# Designing a minibinder for FlgN

The target is the flagellar biosynthesis protein FlgN from Pseudomonadota.

Target sequence: MYEDSFISVSTTLLEETKALRSFIEILKKEEQVLIEGKFEEIDFYSSEKFRLIEILTQFNDHRENYLKAQGIDLDKNCMNNWLSKQNSDQIRIIEIWNELLDLAGIAKKLNQSNGLIIAARYQHHQRALAAIHSAAGNVSCYGSKGQPCI

Starting binder: MRREERRLAKILVRHYVQEAIIFLLFGGDDSDDAEELRRMAEQLEEIIDELDETEDEDDEDELMELLLSALVDFIAYAAKYGVRRFRRRRRR

Backbone model:
Amino acid sequence: MYEDSFISVSTTLLEETKALRSFIEILKKEEQVLIEGKFEEIDFYSSEKFRLIEILTQFNDHRENYLKAQGIDLDKNCMNNWLSKQNSDQIRIIEIWNELLDLAGIAKKLNQSNGLIIAARYQHHQRALAAIHSAAGNVSCYGSKGQPCI
Amino acid sequence: MRREERRLAKILVRHYVQEAIIFLLFGGDDSDDAEELRRMAEQLEEIIDELDETEDEDDEDELMELLLSALVDFIAYAAKYGVRRFRRRRRR
């Protein structure tokens, strides 16, 4: 019973941070592959992203179950609510949590940026197809400033 | 060209499925929008699964059109969500 309570918050948050850092590293490698145009390598990174997302989901589920057992209503601020109930003796947990939030923000931005690169490649492909089908289509093309329109 | 278009579309869909899950895990300040994105992502995955199982070229073309239409809807919804959050932060 009680070995679970020590493992639950501090250790679990540290392990989640390690998984999130691994996720960020995968996102950076995906970005490099996308920039270099090596789209044949994307399936590997997509699989790794799903694997790490599953791990992160498991950490989130574990945290929500713990908070629910503590009588805390689950909402977007539930962790902050739990932290506010912990006297200042929990300062290290607060620091780990804030680092996790920062890393989560980085991961979100990296994934969104990678999505823009993929979407631009797909949109470029669609424009080539539309140009073949329609001599006068309203297919927009990017400018001549070296932007991906070709 | 059809093979490359299909490959790019699958890559894009899988990416946006991942983005919806990431948003649910880390973003959570509007649960209705996040749940709708999750539902749309699940729909996209179902279409990909059907596309991988089809052997008929006519059915494949229909599934590709469905997939791309659903993806456009997903991207449009996500863009509207981003605009709403931006305007909320700028207005009082």

All structures and binding outcomes here are computed predictions, not measurements.

## The first helix and its surroundings

Problem: Would the binder variant Glu4Ala + Arg14Trp + Ile21Val lose grip on the target?

Solution: Yes, its predicted grip loosens, so the starting design remains the running best. Trp14 rests against target Ser46 and Phe50, which arginine only grazed, and Val21 still meets target Ile53. However, binder His15 and Gln18 lose hydrogen bonds to the target backbone, which may outweigh the added packing.

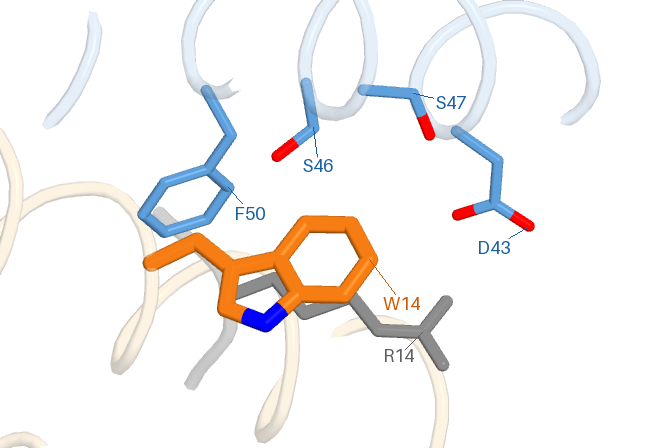
Arg14Trp near target Asp43, Ser46 and Phe50, with the old side chain gray, the new one orange and target residues blue. These views use one predicted model apiece and draw its polar contacts as dashes; the text goes by what most predictions agree on, which may be fewer bonds.

Problem: In which direction does Asp29Glu + Leu68Glu push binding?

Solution: Upward, by prediction, and this variant becomes the running best. In the third helix, Leu68 lay against target Tyr122; Glu68 hydrogen-bonds to it and touches target Ala128. Binder Arg14 also gains a salt bridge to target Asp43. These polar contacts may help, while loop residue 29 still only brushes target Lys76.

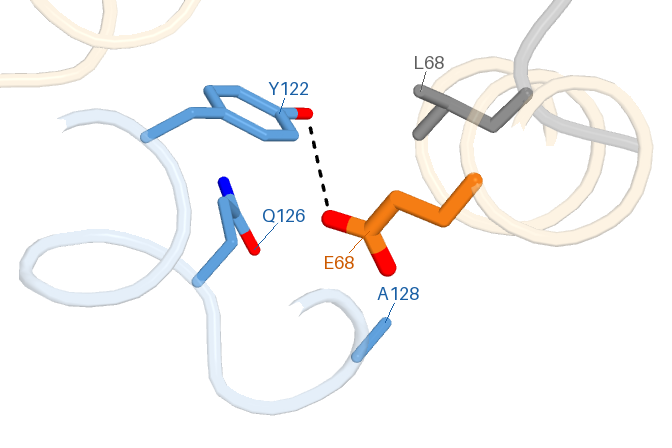
Leu68Glu beside target Tyr122, Gln126 and Ala128.

Problem: Could Phe23Arg + Leu25Val + Phe26His weaken the interaction?

Solution: Yes, the predicted weakening is severe, and no reliable pose emerges. Binder Phe23 packed against target Lys108, Leu25 against target Leu56, Thr57 and Asn60, and Phe26 against target Leu20, Ala104 and Lys108. Smaller or more polar replacements probably undo this hydrophobic cluster.

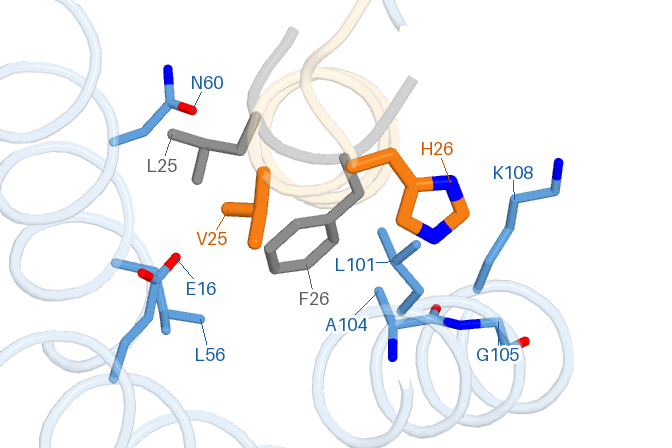
Phe26His and Leu25Val near target Leu56, Asn60, Ala104 and Lys108.

Problem: Should we expect Arg14Lys + Ile75Asn to improve the binder?

Solution: Yes, improvement is expected, and both substitutions join the running best. Lys14 trades the salt bridge with target Asp43 for packing on target Phe50, while Asn75 gives up a faint touch on target Ile132. New hydrogen bonds, from binder Glu19 to target Gln112 and the binder's Met1 backbone to target His125, may contribute.

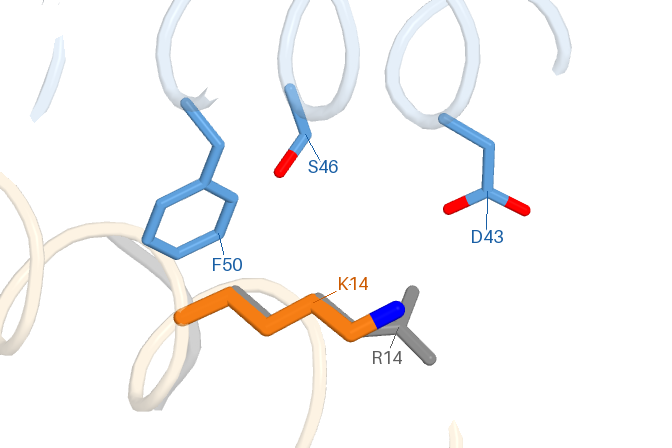
Arg14Lys beside target Asp43, Ser46 and Phe50.

## The middle of the first helix

Problem: Does His15Ala + Tyr16Ala make the binder stickier?

Solution: No, it is predicted to be far less sticky. His15 hydrogen-bonded to target Lys49 and the backbone of target Asn111 and Gly115, while nestling against target Asn114 and Ile118. Alanine cannot make those bonds, and the binder shifts. Tyr16 had little contact, so histidine is the likelier loss.

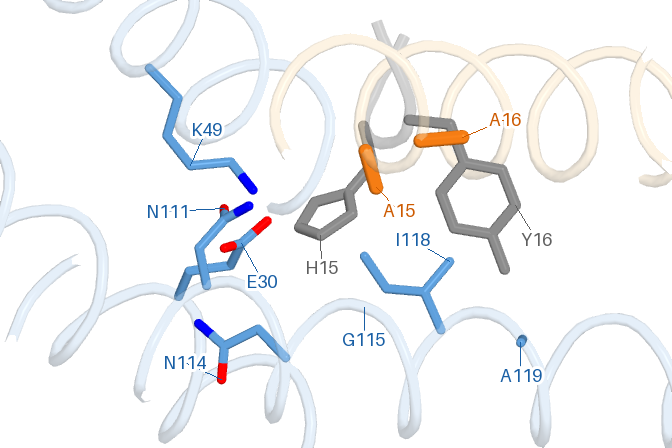
His15Ala and Tyr16Ala near target Lys49, Asn111, Gly115 and Ala119.

Problem: Would Gln18Glu + Glu29Phe loosen the binder's grip?

Solution: Yes, greatly, in the model. Gln18 hydrogen-bonded to target Ser46, at both side chain and backbone, and to target Lys49. Glu18 forms a salt bridge with that lysine but loses the serine bonds, plausibly because a carboxylate cannot donate hydrogen bonds as an amide does. The pose moves, and residue 29 stays peripheral.

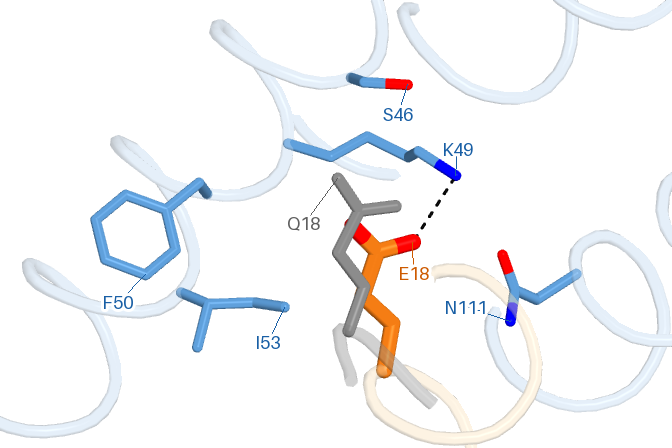
Gln18Glu among target Ser46, Lys49, Phe50 and Ile53.

Problem: Which way does Gln18Arg + Leu67Ile move binding?

Solution: Predicted binding goes down. Arg18 keeps the bonds to target Ser46 but loses the bond to target Lys49 and the packing on target Phe50. A long, positive side chain probably fits poorly beside lysine. Residue 67 has no lasting target contact in either form.

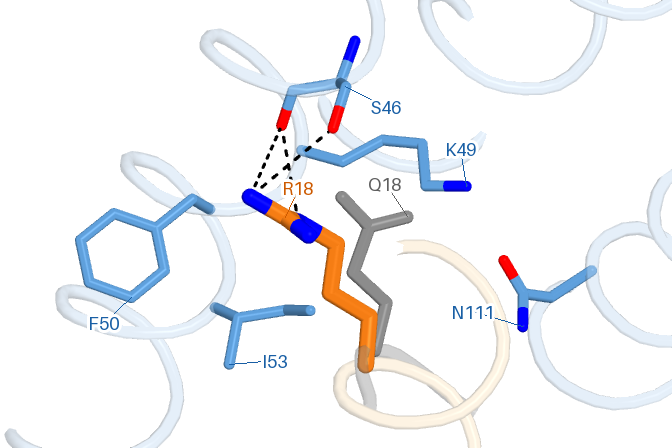
Gln18Arg among target Ser46, Lys49, Phe50 and Ile53.

Problem: Might Met1Ser + His15Ala + Arg90Ala weaken the interaction?

Solution: Yes, a large weakening is computed. Ala15 retains only packing on target Ile118, Ser1 loses methionine's contacts with target His125 and Leu129, and the binder repositions. Residue 90 stays off the interface. Removing His15 is again the main suspect, although Met1 may matter too.

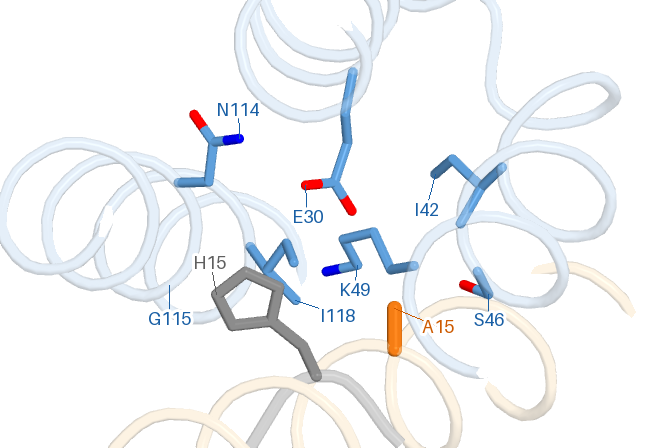
His15Ala near target Lys49, Asn114, Gly115 and Ile118.

Problem: With His15Ser + Ile22Gln + Glu29Tyr, should we expect a better binder?

Solution: No, expect a steep decline, with no dependable pose. Serine is probably too short to replace histidine's network. Gln22 also puts a polar group where isoleucine packed against target Phe23, Ile53, Lys108 and Asn111. The contributions cannot be separated.

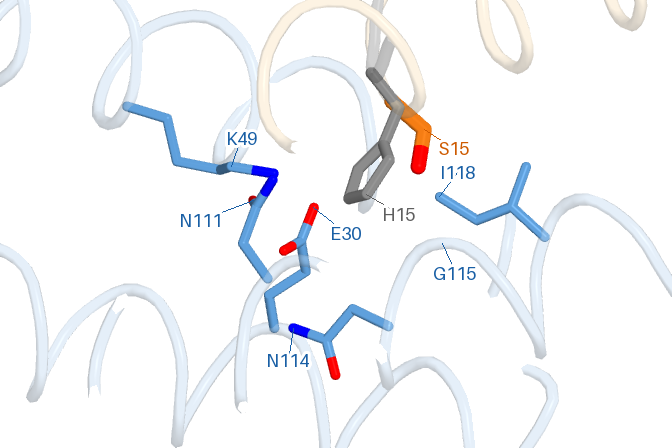
His15Ser laid onto the earlier design's pose, near target Lys49, Asn111 and Gly115.

Problem: Is the binder stickier with Leu12Met + Gln18Glu?

Solution: No, modelled stickiness falls sharply and the pose changes. Met12 preserves leucine's contacts with target Ile118, Ala119 and Tyr122. Glu18 again pairs with target Lys49 while losing target Ser46, suggesting that the salt bridge is a poor substitute for glutamine's hydrogen bonds.

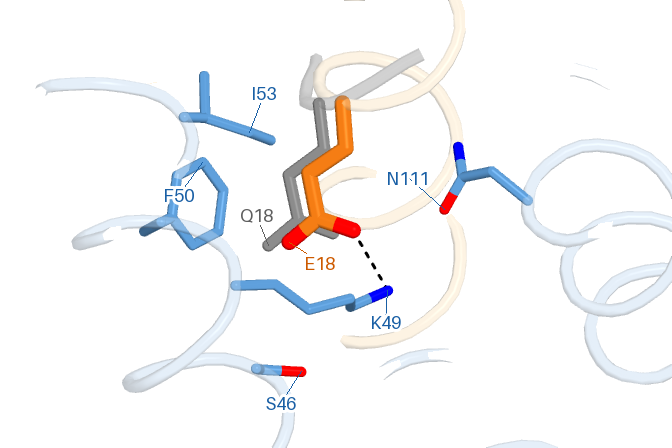
Gln18Glu beside target Ser46, Lys49 and Phe50.

## Along the first helix and the binder's tail

Problem: Would Glu5Ser + Gly27Phe + Glu45Leu cost the binder grip?

Solution: No, its predicted grip tightens, and the running best takes all three substitutions. Where glycine scarcely reached target Lys108, Phe27 covers target Ala104, Gly105 and Lys108. Leu45 brings the second helix against target Phe50. The pose adjusts, and this added nonpolar packing plausibly outweighs the loss of Glu5's hydrogen bonds to target His125 and Gln126.

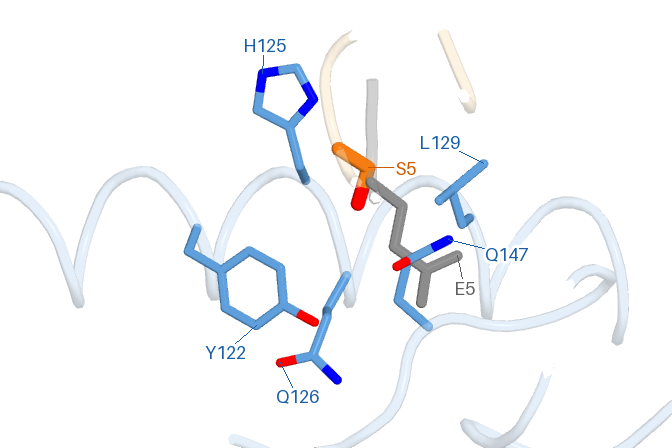
Glu5Ser near target Tyr122, His125, Gln126 and Leu129.

Problem: Where does Leu8Gln + Ile21Val + Arg89Ile push binding?

Solution: Downward, according to the prediction. Gln8 loses leucine's contact with target Arg121, while Val21 still touches target Ile53. In a shifted pose, tail residue 89 abandons its salt bridge with target Asp102 for a patch including target Met79, Leu83 and Trp97. Binder Leu45 also leaves target Phe50, so the new packing apparently does not cover the losses.

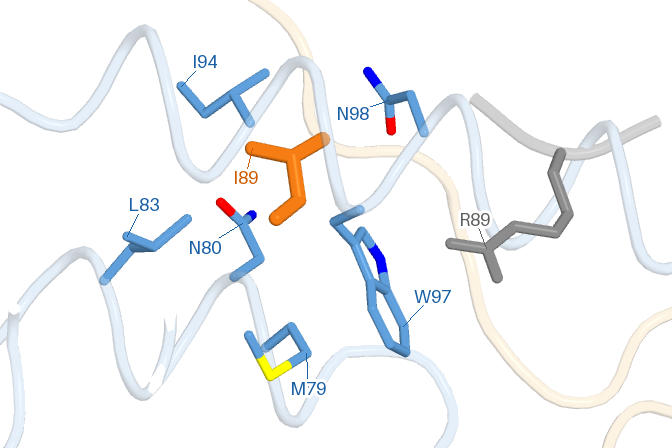
Arg89Ile near target Met79, Leu83 and Trp97, with the old binder laid onto the new pose.

Problem: Could Leu12Tyr + Glu68Asn weaken the interaction?

Solution: Unlikely; predicted binding stays similar, and the running best is unchanged. Tyr12 meets target Ile118, Ala119 and Tyr122 just as leucine did, suggesting room for a ring. Glu68, by now resting on target Ile150, gives way to an asparagine that merely skims target Tyr122.

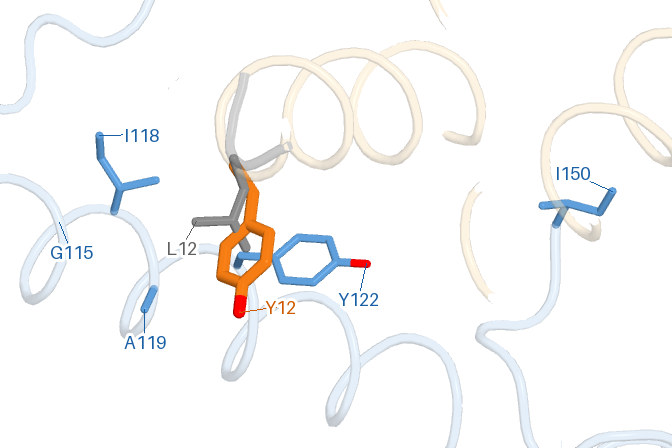
Leu12Tyr beside target Ile118, Ala119 and Tyr122.

Problem: Should Leu8Val + Val17Thr + Phe27Met improve the binder?

Solution: No, a large decline is expected. The shorter Val8 keeps target Tyr122 but loses target Arg121 and His125. Met27 leaves the surface around target Gly105 that phenylalanine covered, and Thr17 brings a hydroxyl to the contact with target Phe50. Poorer packing at both ends of the helix may explain the displaced pose.

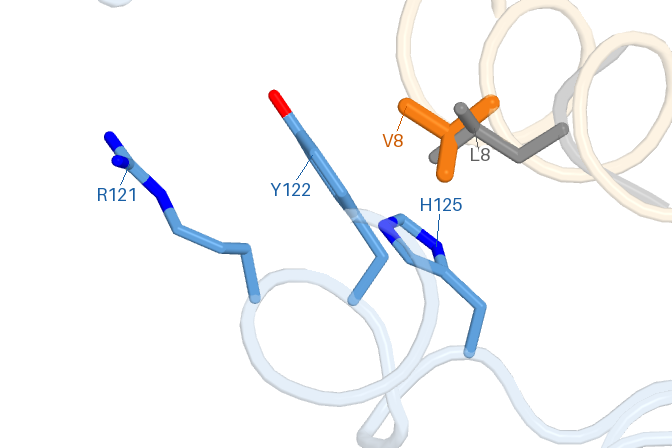
Leu8Val near target Arg121, Tyr122 and His125.

Problem: Does His15Ala + Phe86Glu + Arg92Gln make the binder stickier?

Solution: No, far less sticky, by prediction. Ala15 once more loses histidine's hydrogen bonds, and Glu86 drops phenylalanine's packing on target Lys109; residue 92 makes no stable contact. As the binder shifts, its Arg7 releases target Phe39 and Asp43. The recurring pattern suggests that His15 holds the helix in place.

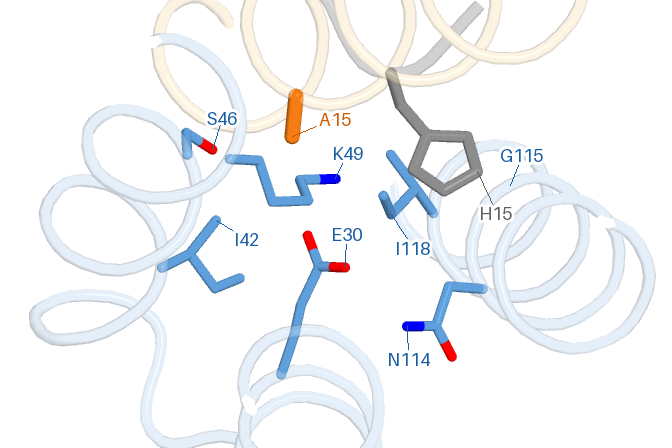
His15Ala near target Ser46, Lys49, Gly115 and Ile118.

Problem: Would Glu4Ala + Gln18Asn + Phe86Lys lose grip on the target?

Solution: Yes, the computed grip loosens. Asn18 still packs on target Phe50 and Ile53, but its amide, one carbon shorter, no longer bonds to target Ser46 or Lys49. Ala4 and Lys86 also lose contact with target His125 and Lys109, respectively, so all three substitutions may contribute.

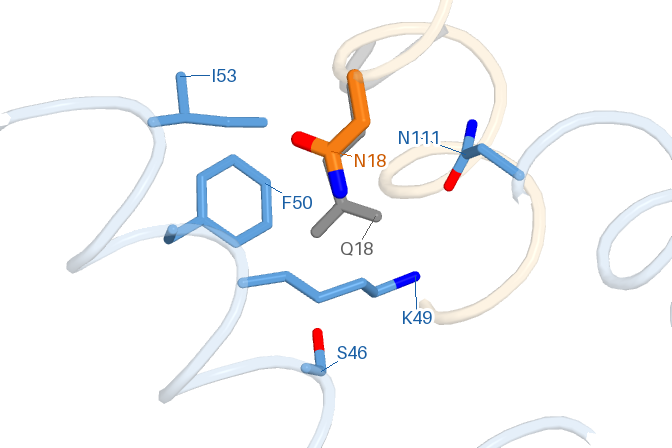
Gln18Asn among target Ser46, Lys49, Phe50 and Ile53.

## What FlgN wants from a binder

The best design carries Glu5Ser + Arg14Lys + Gly27Phe + Asp29Glu + Glu45Leu + Leu68Glu + Ile75Asn. Its modelled interface is confident, and it is predicted to bind far better than the start.

Final binder: MRRESRRLAKILVKHYVQEAIIFLLFFGEDSDDAEELRRMAEQLLEIIDELDETEDEDDEDELMELLESALVDFNAYAAKYGVRRFRRRRRR

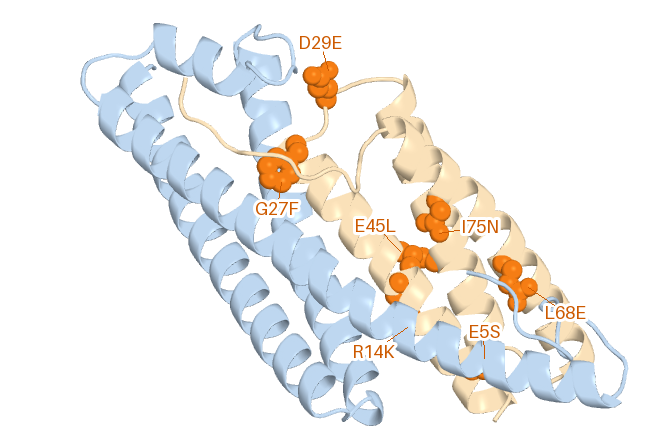
The final complex, with the target pale blue, the binder pale orange and side chains that differ from the start as orange spheres.

The predictions favor a long first helix anchored by two polar residues: His15, bonding to target Lys49 and the backbone of target Asn111 and Gly115, and Gln18, bonding to target Ser46 and Lys49. Every variant replacing either fares worse, though always with other substitutions present.

Around these anchors, they favor substantial hydrophobic side chains. Binder Leu8 and Leu12 surround target Tyr122, with tyrosine apparently tolerated at 12. Binder Val17, Leu45 and Lys14 meet target Phe50, while binder Ile21, Ile22 and Leu25 cover the surface around target Ile53 and Leu56. Binder Phe23, Phe26 and Phe27 lie over the region of target Ala104 and Lys108. At the edges, binder Arg7 and Arg89 pair with target Asp43 and Asp102.

The predictions argue against small residues at binder position 15, charged or shorter ones at 18, and shrinking the hydrophobic side chains or making them polar. They favor a new salt bridge or packing contact only when the central hydrogen bonds and surrounding packing largely survive.